A helical minibinder for ribosomal protein eL33

A tyrosine on a β-strand, offering both an aromatic face and a polar hydroxyl, was the most distinctive residue of this site on large ribosomal subunit protein eL33 from the TACK group of archaea. The binder had 88 residues. All structures were computed, and every change in binding reflects how a predictive model rated the interface, not a measurement.

Target sequence: MVNILSQKVVYGRITNYRIGPSSQASKTCLIEFEGFDSAGSAGKLMGQKVKWRNQTTSLLGRVTGLHGRNGIVKVTFRHGVPGQAIGTVVEIIS

Starting binder: HRIARIRLRKAGRRELREIKRVYRMARRRLRREYPPKIRKYKKMGDKAKARFLTFVYREQMKHVERTYRMLVRYVIYMVKKLDKILAA

Predicted structure:
Amino acid sequence: MVNILSQKVVYGRITNYRIGPSSQASKTCLIEFEGFDSAGSAGKLMGQKVKWRNQTTSLLGRVTGLHGRNGIVKVTFRHGVPGQAIGTVVEIIS
Amino acid sequence: HRIARIRLRKAGRRELREIKRVYRMARRRLRREYPPKIRKYKKMGDKAKARFLTFVYREQMKHVERTYRMLVRYVIYMVKKLDKILAA
Repeated sequence: MVNILSQKVVYGRITNYRIGPSSQASKTCLIEFEGFDSAGSAGKLMGQKVKWRNQTTSLLGRVTGLHGRNGIVKVTFRHGVPGQAIGTVVEIIS
Repeated sequence: HRIARIRLRKAGRRELREIKRVYRMARRRLRREYPPKIRKYKKMGDKAKARFLTFVYREQMKHVERTYRMLVRYVIYMVKKLDKILAA
């Protein structure tokens, strides 16, 4: 019961969009999550649900892959994230 | 039984004290962790990272506060509910 007071929410920041030749790339973002700065630690995030929101919209996605060695992950959302989403915040949800 | 109601209320008070103790510890850990990190990235000139960590710190504190309030309300509710059952 009280252990839930010690649990932190996992927040991340969109660092870039996945750049590719297909329109499906617009649904995938490169995200760094606080506390997950290596490929090994970031592997623990695979398959986790991710939520992005602004004042009017929320979008759901999942961690679908790793990117590089520094803990960046690929998150694929159900819909494309708005074009000015770089630097904005997401959270891991259960 | 009257003894059972006294024991229930004592157990409730004990639980509230434990919740508050863990709440204070959780806040202390956040205060120790985030401000030094934020200062570090500000000194490095990485304003974007510093802003992100400031947001995270505030959100983590809000989460701890909401969770604390929820736990306290739950304990008070359950003690009152069970006390009424024992009184009947």

The tyrosine, Y11, lay with G12, R13 and V89 in the target's strands. V2, I4, L5 and S6 were helical, while K8, V9 and E34 lay in loops. The binder met these with two helices. Each mutant was made from, and compared with, the best design so far, called the working design. Mutations always refer to the binder.

1. Predicted binding by the H63Y+L71M mutant trailed that of the working design. On helix 2, Y63 kept the histidine's packing against target V9, while M71 spread from L5 to M1 and V2. Binder I19 lost its contact with V2, but neither mutation could be blamed alone.

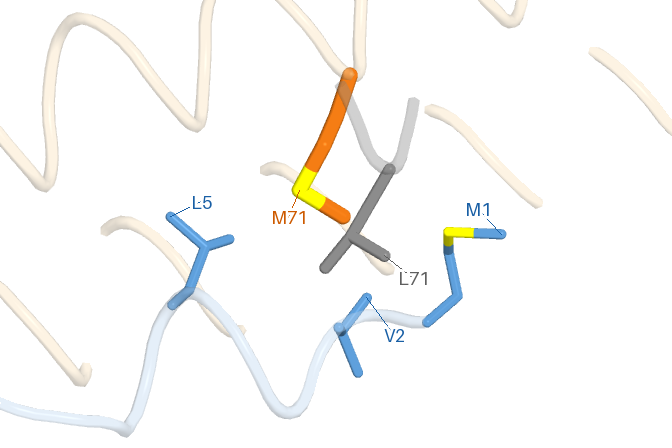
L71M beside target M1, V2 and L5, with the old side chain gray, the new one orange and target residues blue. Dashes in these pictures mark polar contacts in a single prediction; the text counts only contacts that most of the models share.

2. The I19L mutant was predicted to bind about equally. Isoleucine on helix 1 had packed against target V2, whereas leucine only grazed V2 and L5. Close packing there appeared to matter little, and I19 stayed.

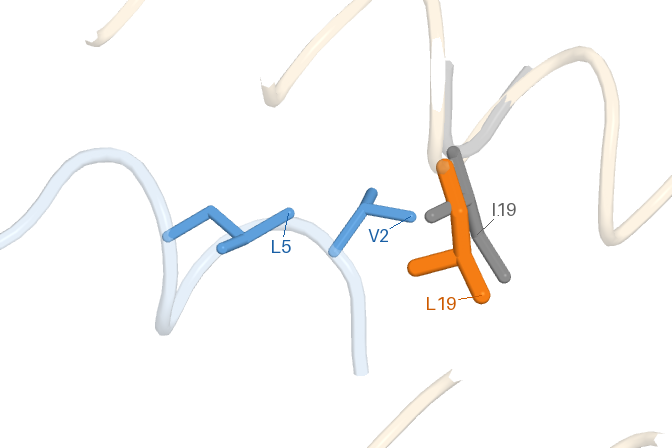
I19L with target V2 and L5.

3. The modelled effect of L71A was to weaken binding. Alanine touched target M1 but gave up the leucine's contact with L5, and binder I19 again lost V2. A methyl group was probably too small to fill this hydrophobic junction.

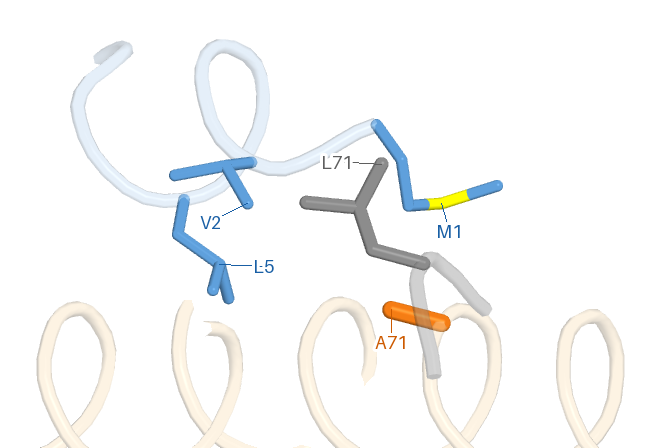
L71A with target M1, V2 and L5.

4. Computed binding by F52M fell below that of the working design. The phenylalanine on helix 2 had covered target G12, R13 and V89; methionine did not reach V89. A flat ring likely suited the backbone exposed at a strand glycine better than a flexible chain did.

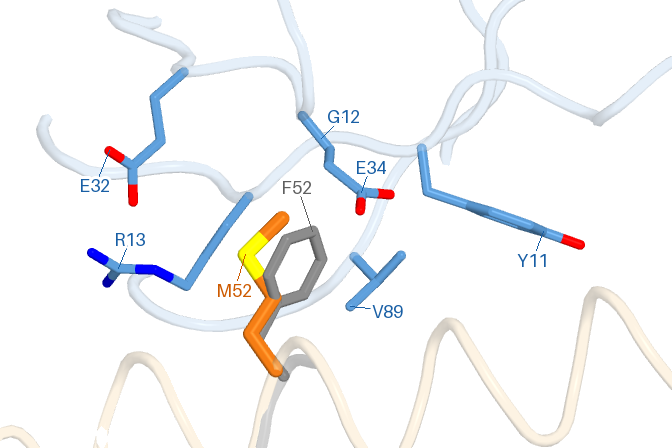
F52M near target G12, R13 and V89.

5. The A26H+E59V mutant was expected to bind worse. A26 on helix 1 had brushed target L5, and E59 on helix 2 had rested against Y11. The mutant could not be placed reliably on the target, so its contacts offered no explanation.

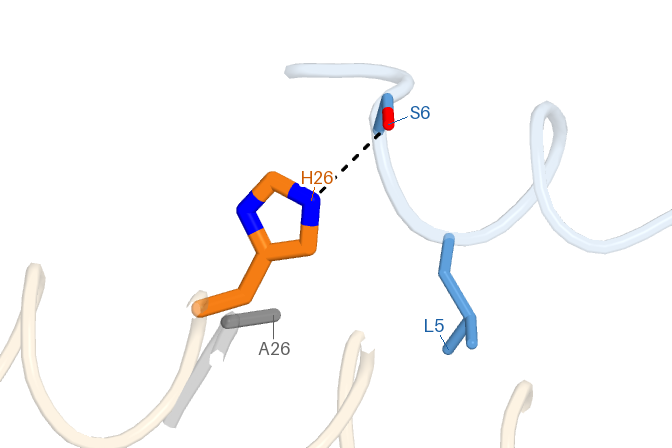
A26H near target L5 and S6.

6. I19V+E33Q left predicted binding much as it was. V19 still packed against target V2. On helix 1, glutamine replaced the salt bridge to target K8 with a hydrogen bond and removed a negative charge near target E34, changes that may have offset each other. Neither mutation was kept.

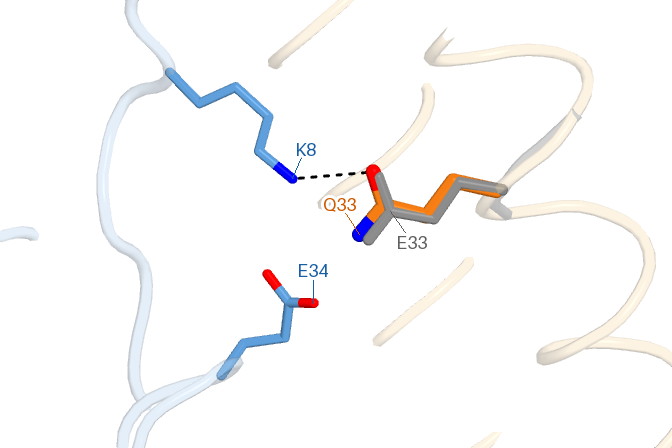
E33Q with target K8 and E34.

7. Modelled binding by E33P+F52K lagged far behind that of the working design, and no dependable pose emerged. Proline removed the salt-bridge partner of target K8 and could have distorted helix 1. Lysine replaced the ring with a positive charge where it had met target R13. Either could have been responsible.

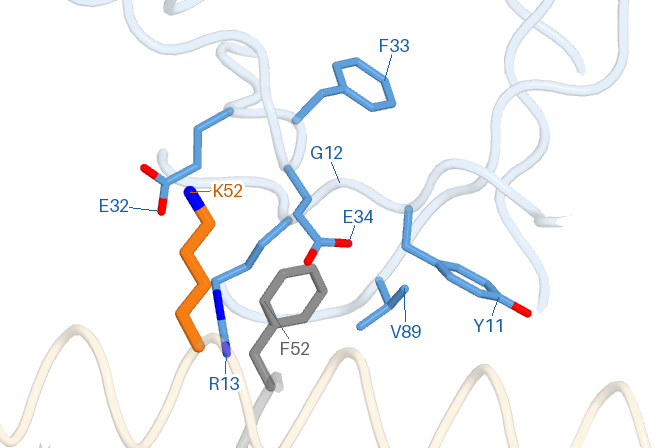
F52K near target G12, R13 and V89.

8. The V56M+H63Y mutant was predicted to bind less well. On helix 2, M56 reached beyond target Y11 to E34, and Y63 retained V9 while adding a hydrogen bond to the I4 backbone. Binder K49 gained a salt bridge to target D37, but binder K37 lost its own to E34, F52 left G12, and Q60 left K8. The new contacts apparently did not repay this rearrangement.

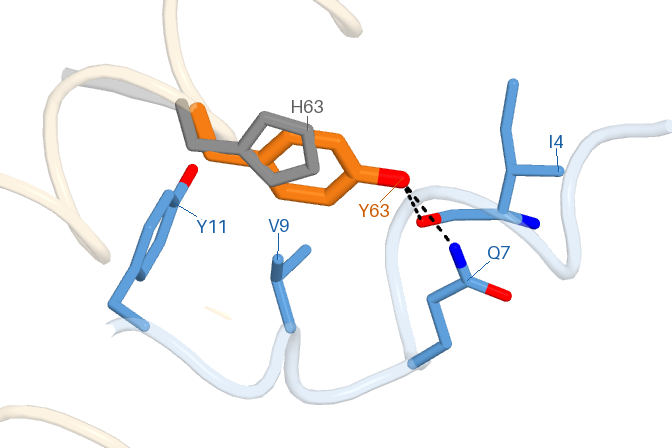
H63Y with target I4, V9 and Y11, the old binder laid onto the new pose.

9. The computed effect of E59G was to strengthen binding, and it entered the working design. Glutamate had packed against target Y11, which glycine scarcely touched. Although glycine usually destabilizes helices, removing a charged side chain may have made room for the tyrosine. Consistent with this, binder F52 and F55 both packed against Y11 in the new working design.

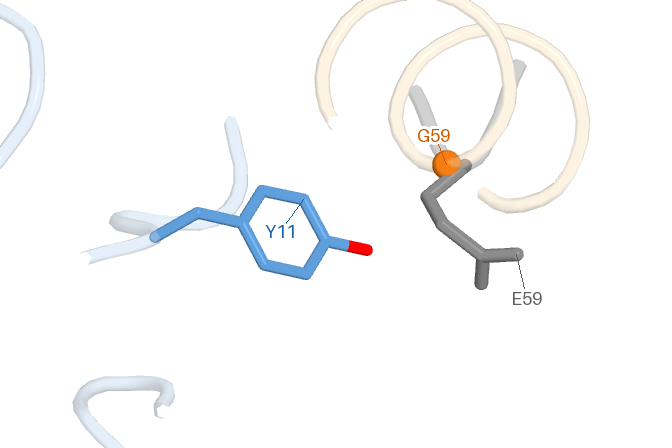
E59G beside target Y11.

10. Predicted binding by K37R+F55L fell short of that of the working design. Arginine on helix 1 preserved the salt bridge to target E34. On helix 2, leucine kept V89 but lost the phenylalanine's contact with Y11, as did neighboring binder F52. Lost aromatic packing was the likelier cause, though it was not tested alone.

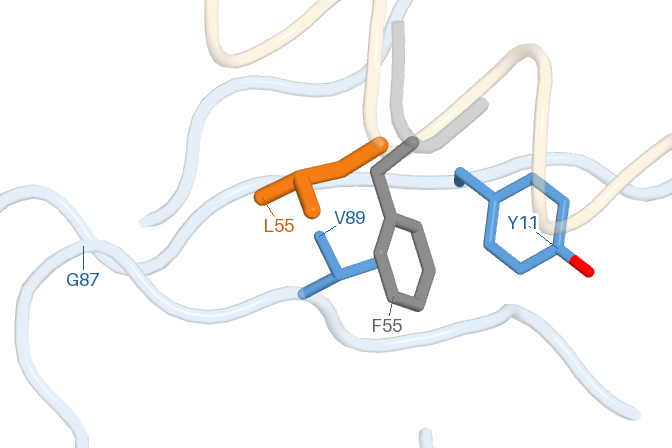
F55L with target Y11 and V89.

11. The F52Q+L71Y mutant was expected to bind far worse and had no trustworthy pose. A polar amide replaced the ring spanning target Y11, G12, R13, E34 and V89, while a bulky tyrosine replaced the leucine against M1, I4 and L5. With both hydrophobic patches altered, the effects could not be separated.

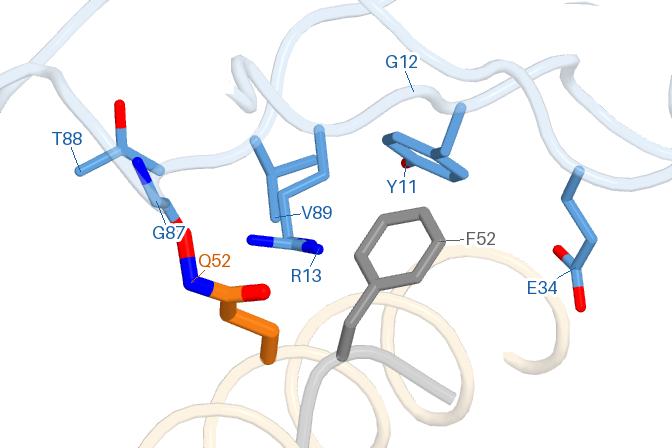
F52Q near target Y11, G12, R13 and V89.

12. T67V+M78E made little difference to modelled binding and was set aside. On helix 2, valine packed against target I4 and L5 as the similarly shaped threonine had, suggesting that the hydroxyl was dispensable. Position 78 made no lasting target contact as either residue.

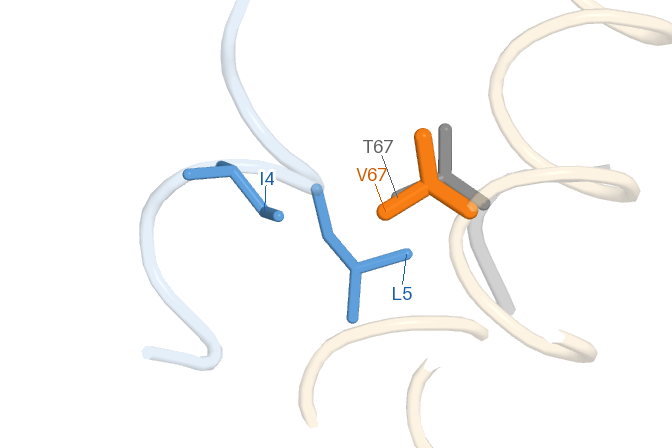
T67V with target I4 and L5.

13. Computed binding by I19L, now in the G59 background, resembled that of the working design. Leucine gave up the packing against target V2 and only skimmed L5. The position again seemed tolerant, and isoleucine remained.

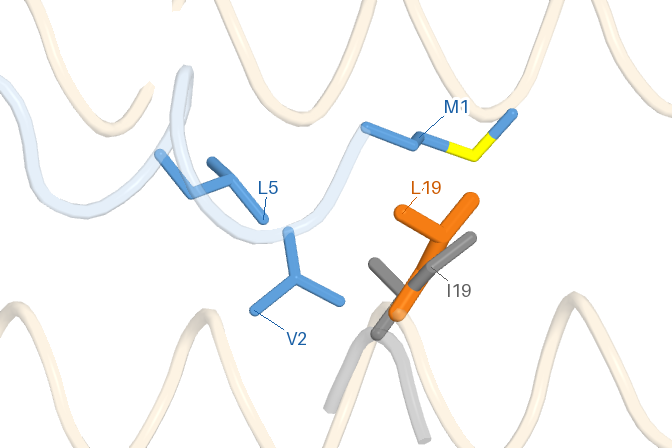
I19L with target M1, V2 and L5.

14. The L30M mutant was predicted to bind about as well. Leucine on helix 1 had only light contact with target K8 in the working design, and methionine packed against it more fully. Covering a flexible lysine apparently earned little, and the mutation was not adopted.

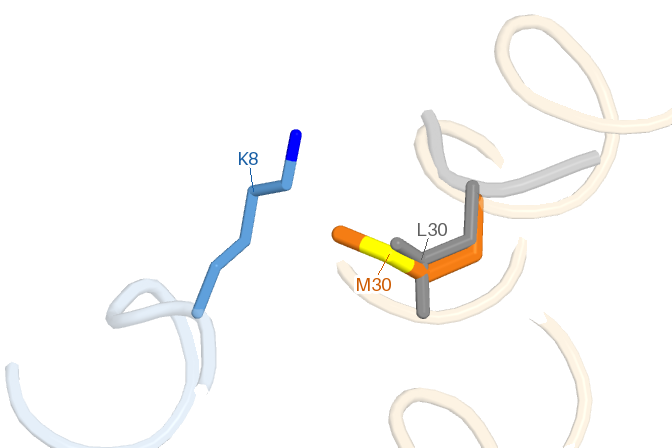
L30M beside target K8.

15. F52V+F55I sharply weakened predicted binding. V52 retained target R13 and V89 but lost Y11, G12 and E34, while I55 retained V89 and also lost Y11. Binder L30 gained packing on K8, to no evident benefit. The two β-branched side chains seemed unable to cover the strands as the rings had.

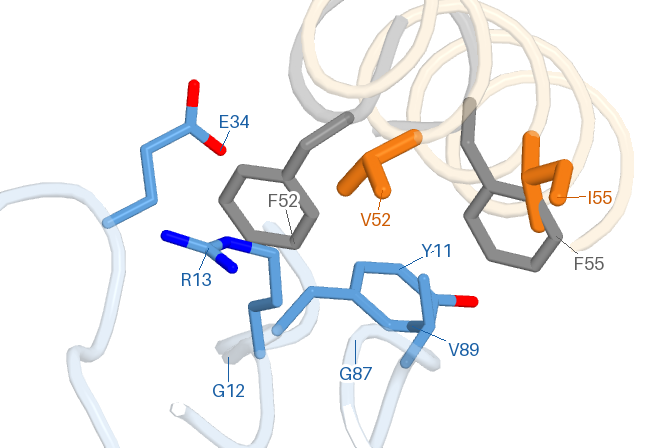
F52V+F55I with target Y11, G12, R13 and V89.

16. Modelled binding by V56I fell far below that of the working design. Isoleucine kept target Y11 and reached E34, while binder F52 lost Y11. One extra methylene group may have crowded a tight fit, a reading consistent with the larger methionine in mutant 8.

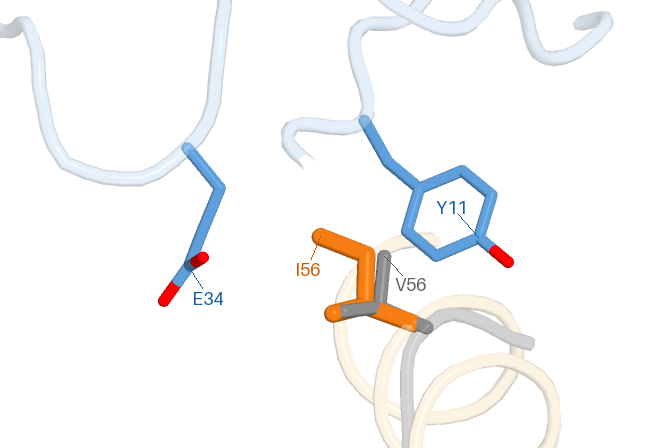
V56I with target Y11 and E34.

17. The A26V+K49S mutant was expected to bind better and became the working design. Valine packed against target L5 and S6, where alanine had merely grazed L5. On helix 2, K49 had lain loosely by target R13 and E32; serine hydrogen-bonded to R13 and removed a positive charge beside it. Binder K37 lost its salt bridge to E34. Either mutation, or both, could have supplied the gain.

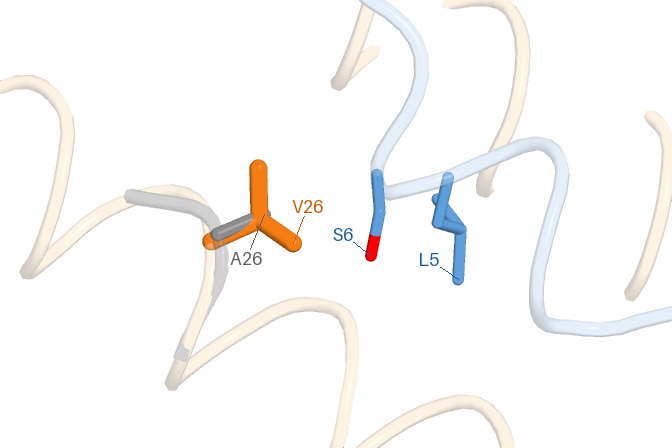
A26V with target L5 and S6.

18. E15V+Q60V greatly weakened computed binding and left the pose uncertain. E15 on helix 1 had hardly touched target M1 and V2. Q60 on helix 2 had packed against K8, V9 and Y11 and hydrogen-bonded to the V9 backbone, a bond that valine's side chain cannot make. That loss was the more plausible cause, though it was not isolated.

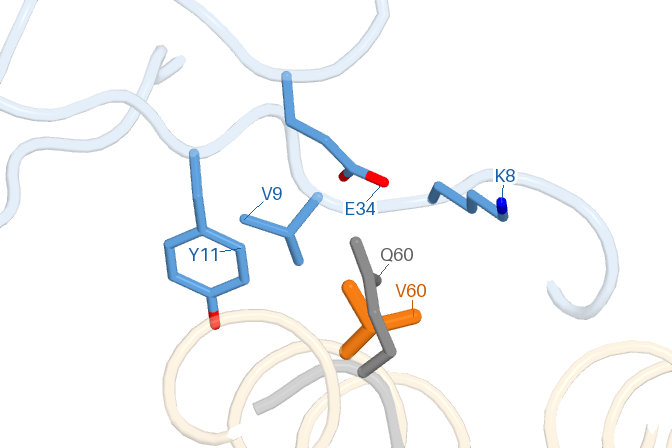
Q60V near target K8, V9 and Y11, the mutant laid onto the earlier design's pose.

The best design carried A26V+K49S+E59G. It was predicted to bind far better than the starting binder, with a confidently modelled interface.

Final binder: HRIARIRLRKAGRRELREIKRVYRMVRRRLRREYPPKIRKYKKMGDKASARFLTFVYRGQMKHVERTYRMLVRYVIYMVKKLDKILAA

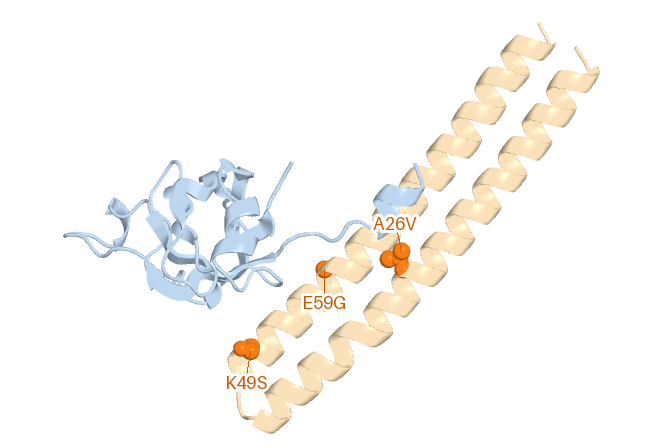
The final complex, with the target pale blue, the binder pale orange and side chains that differ from the start as orange spheres.

The predictions favored a close, largely aromatic fit over the target's strands. Binder F52 spanned Y11, G12, R13 and V89, F55 joined it on Y11 and V89, and a small V56 and minimal G59 accommodated the tyrosine. At the target's N-terminal helix, they favored hydrophobic packing by L71, supported by V22, Y23 and V26, while positions 19 and 67 tolerated conservative changes. Polar side chains were retained where they had partners: Q60 at the V9 backbone, Y34 at K8 and E34, S49 at R13, and E33 at K8, where glutamine also seemed to serve. The evidence for V26, S49, F55 and Q60 came from paired mutations and was less direct.

The changes to avoid, by these predictions, were replacing the ring at 52, enlarging 56, shrinking 71 to alanine and, probably, removing the ring at 55 or the amide at 60. Added contacts were no guarantee of better predicted binding, particularly when the packing around target Y11 was disturbed.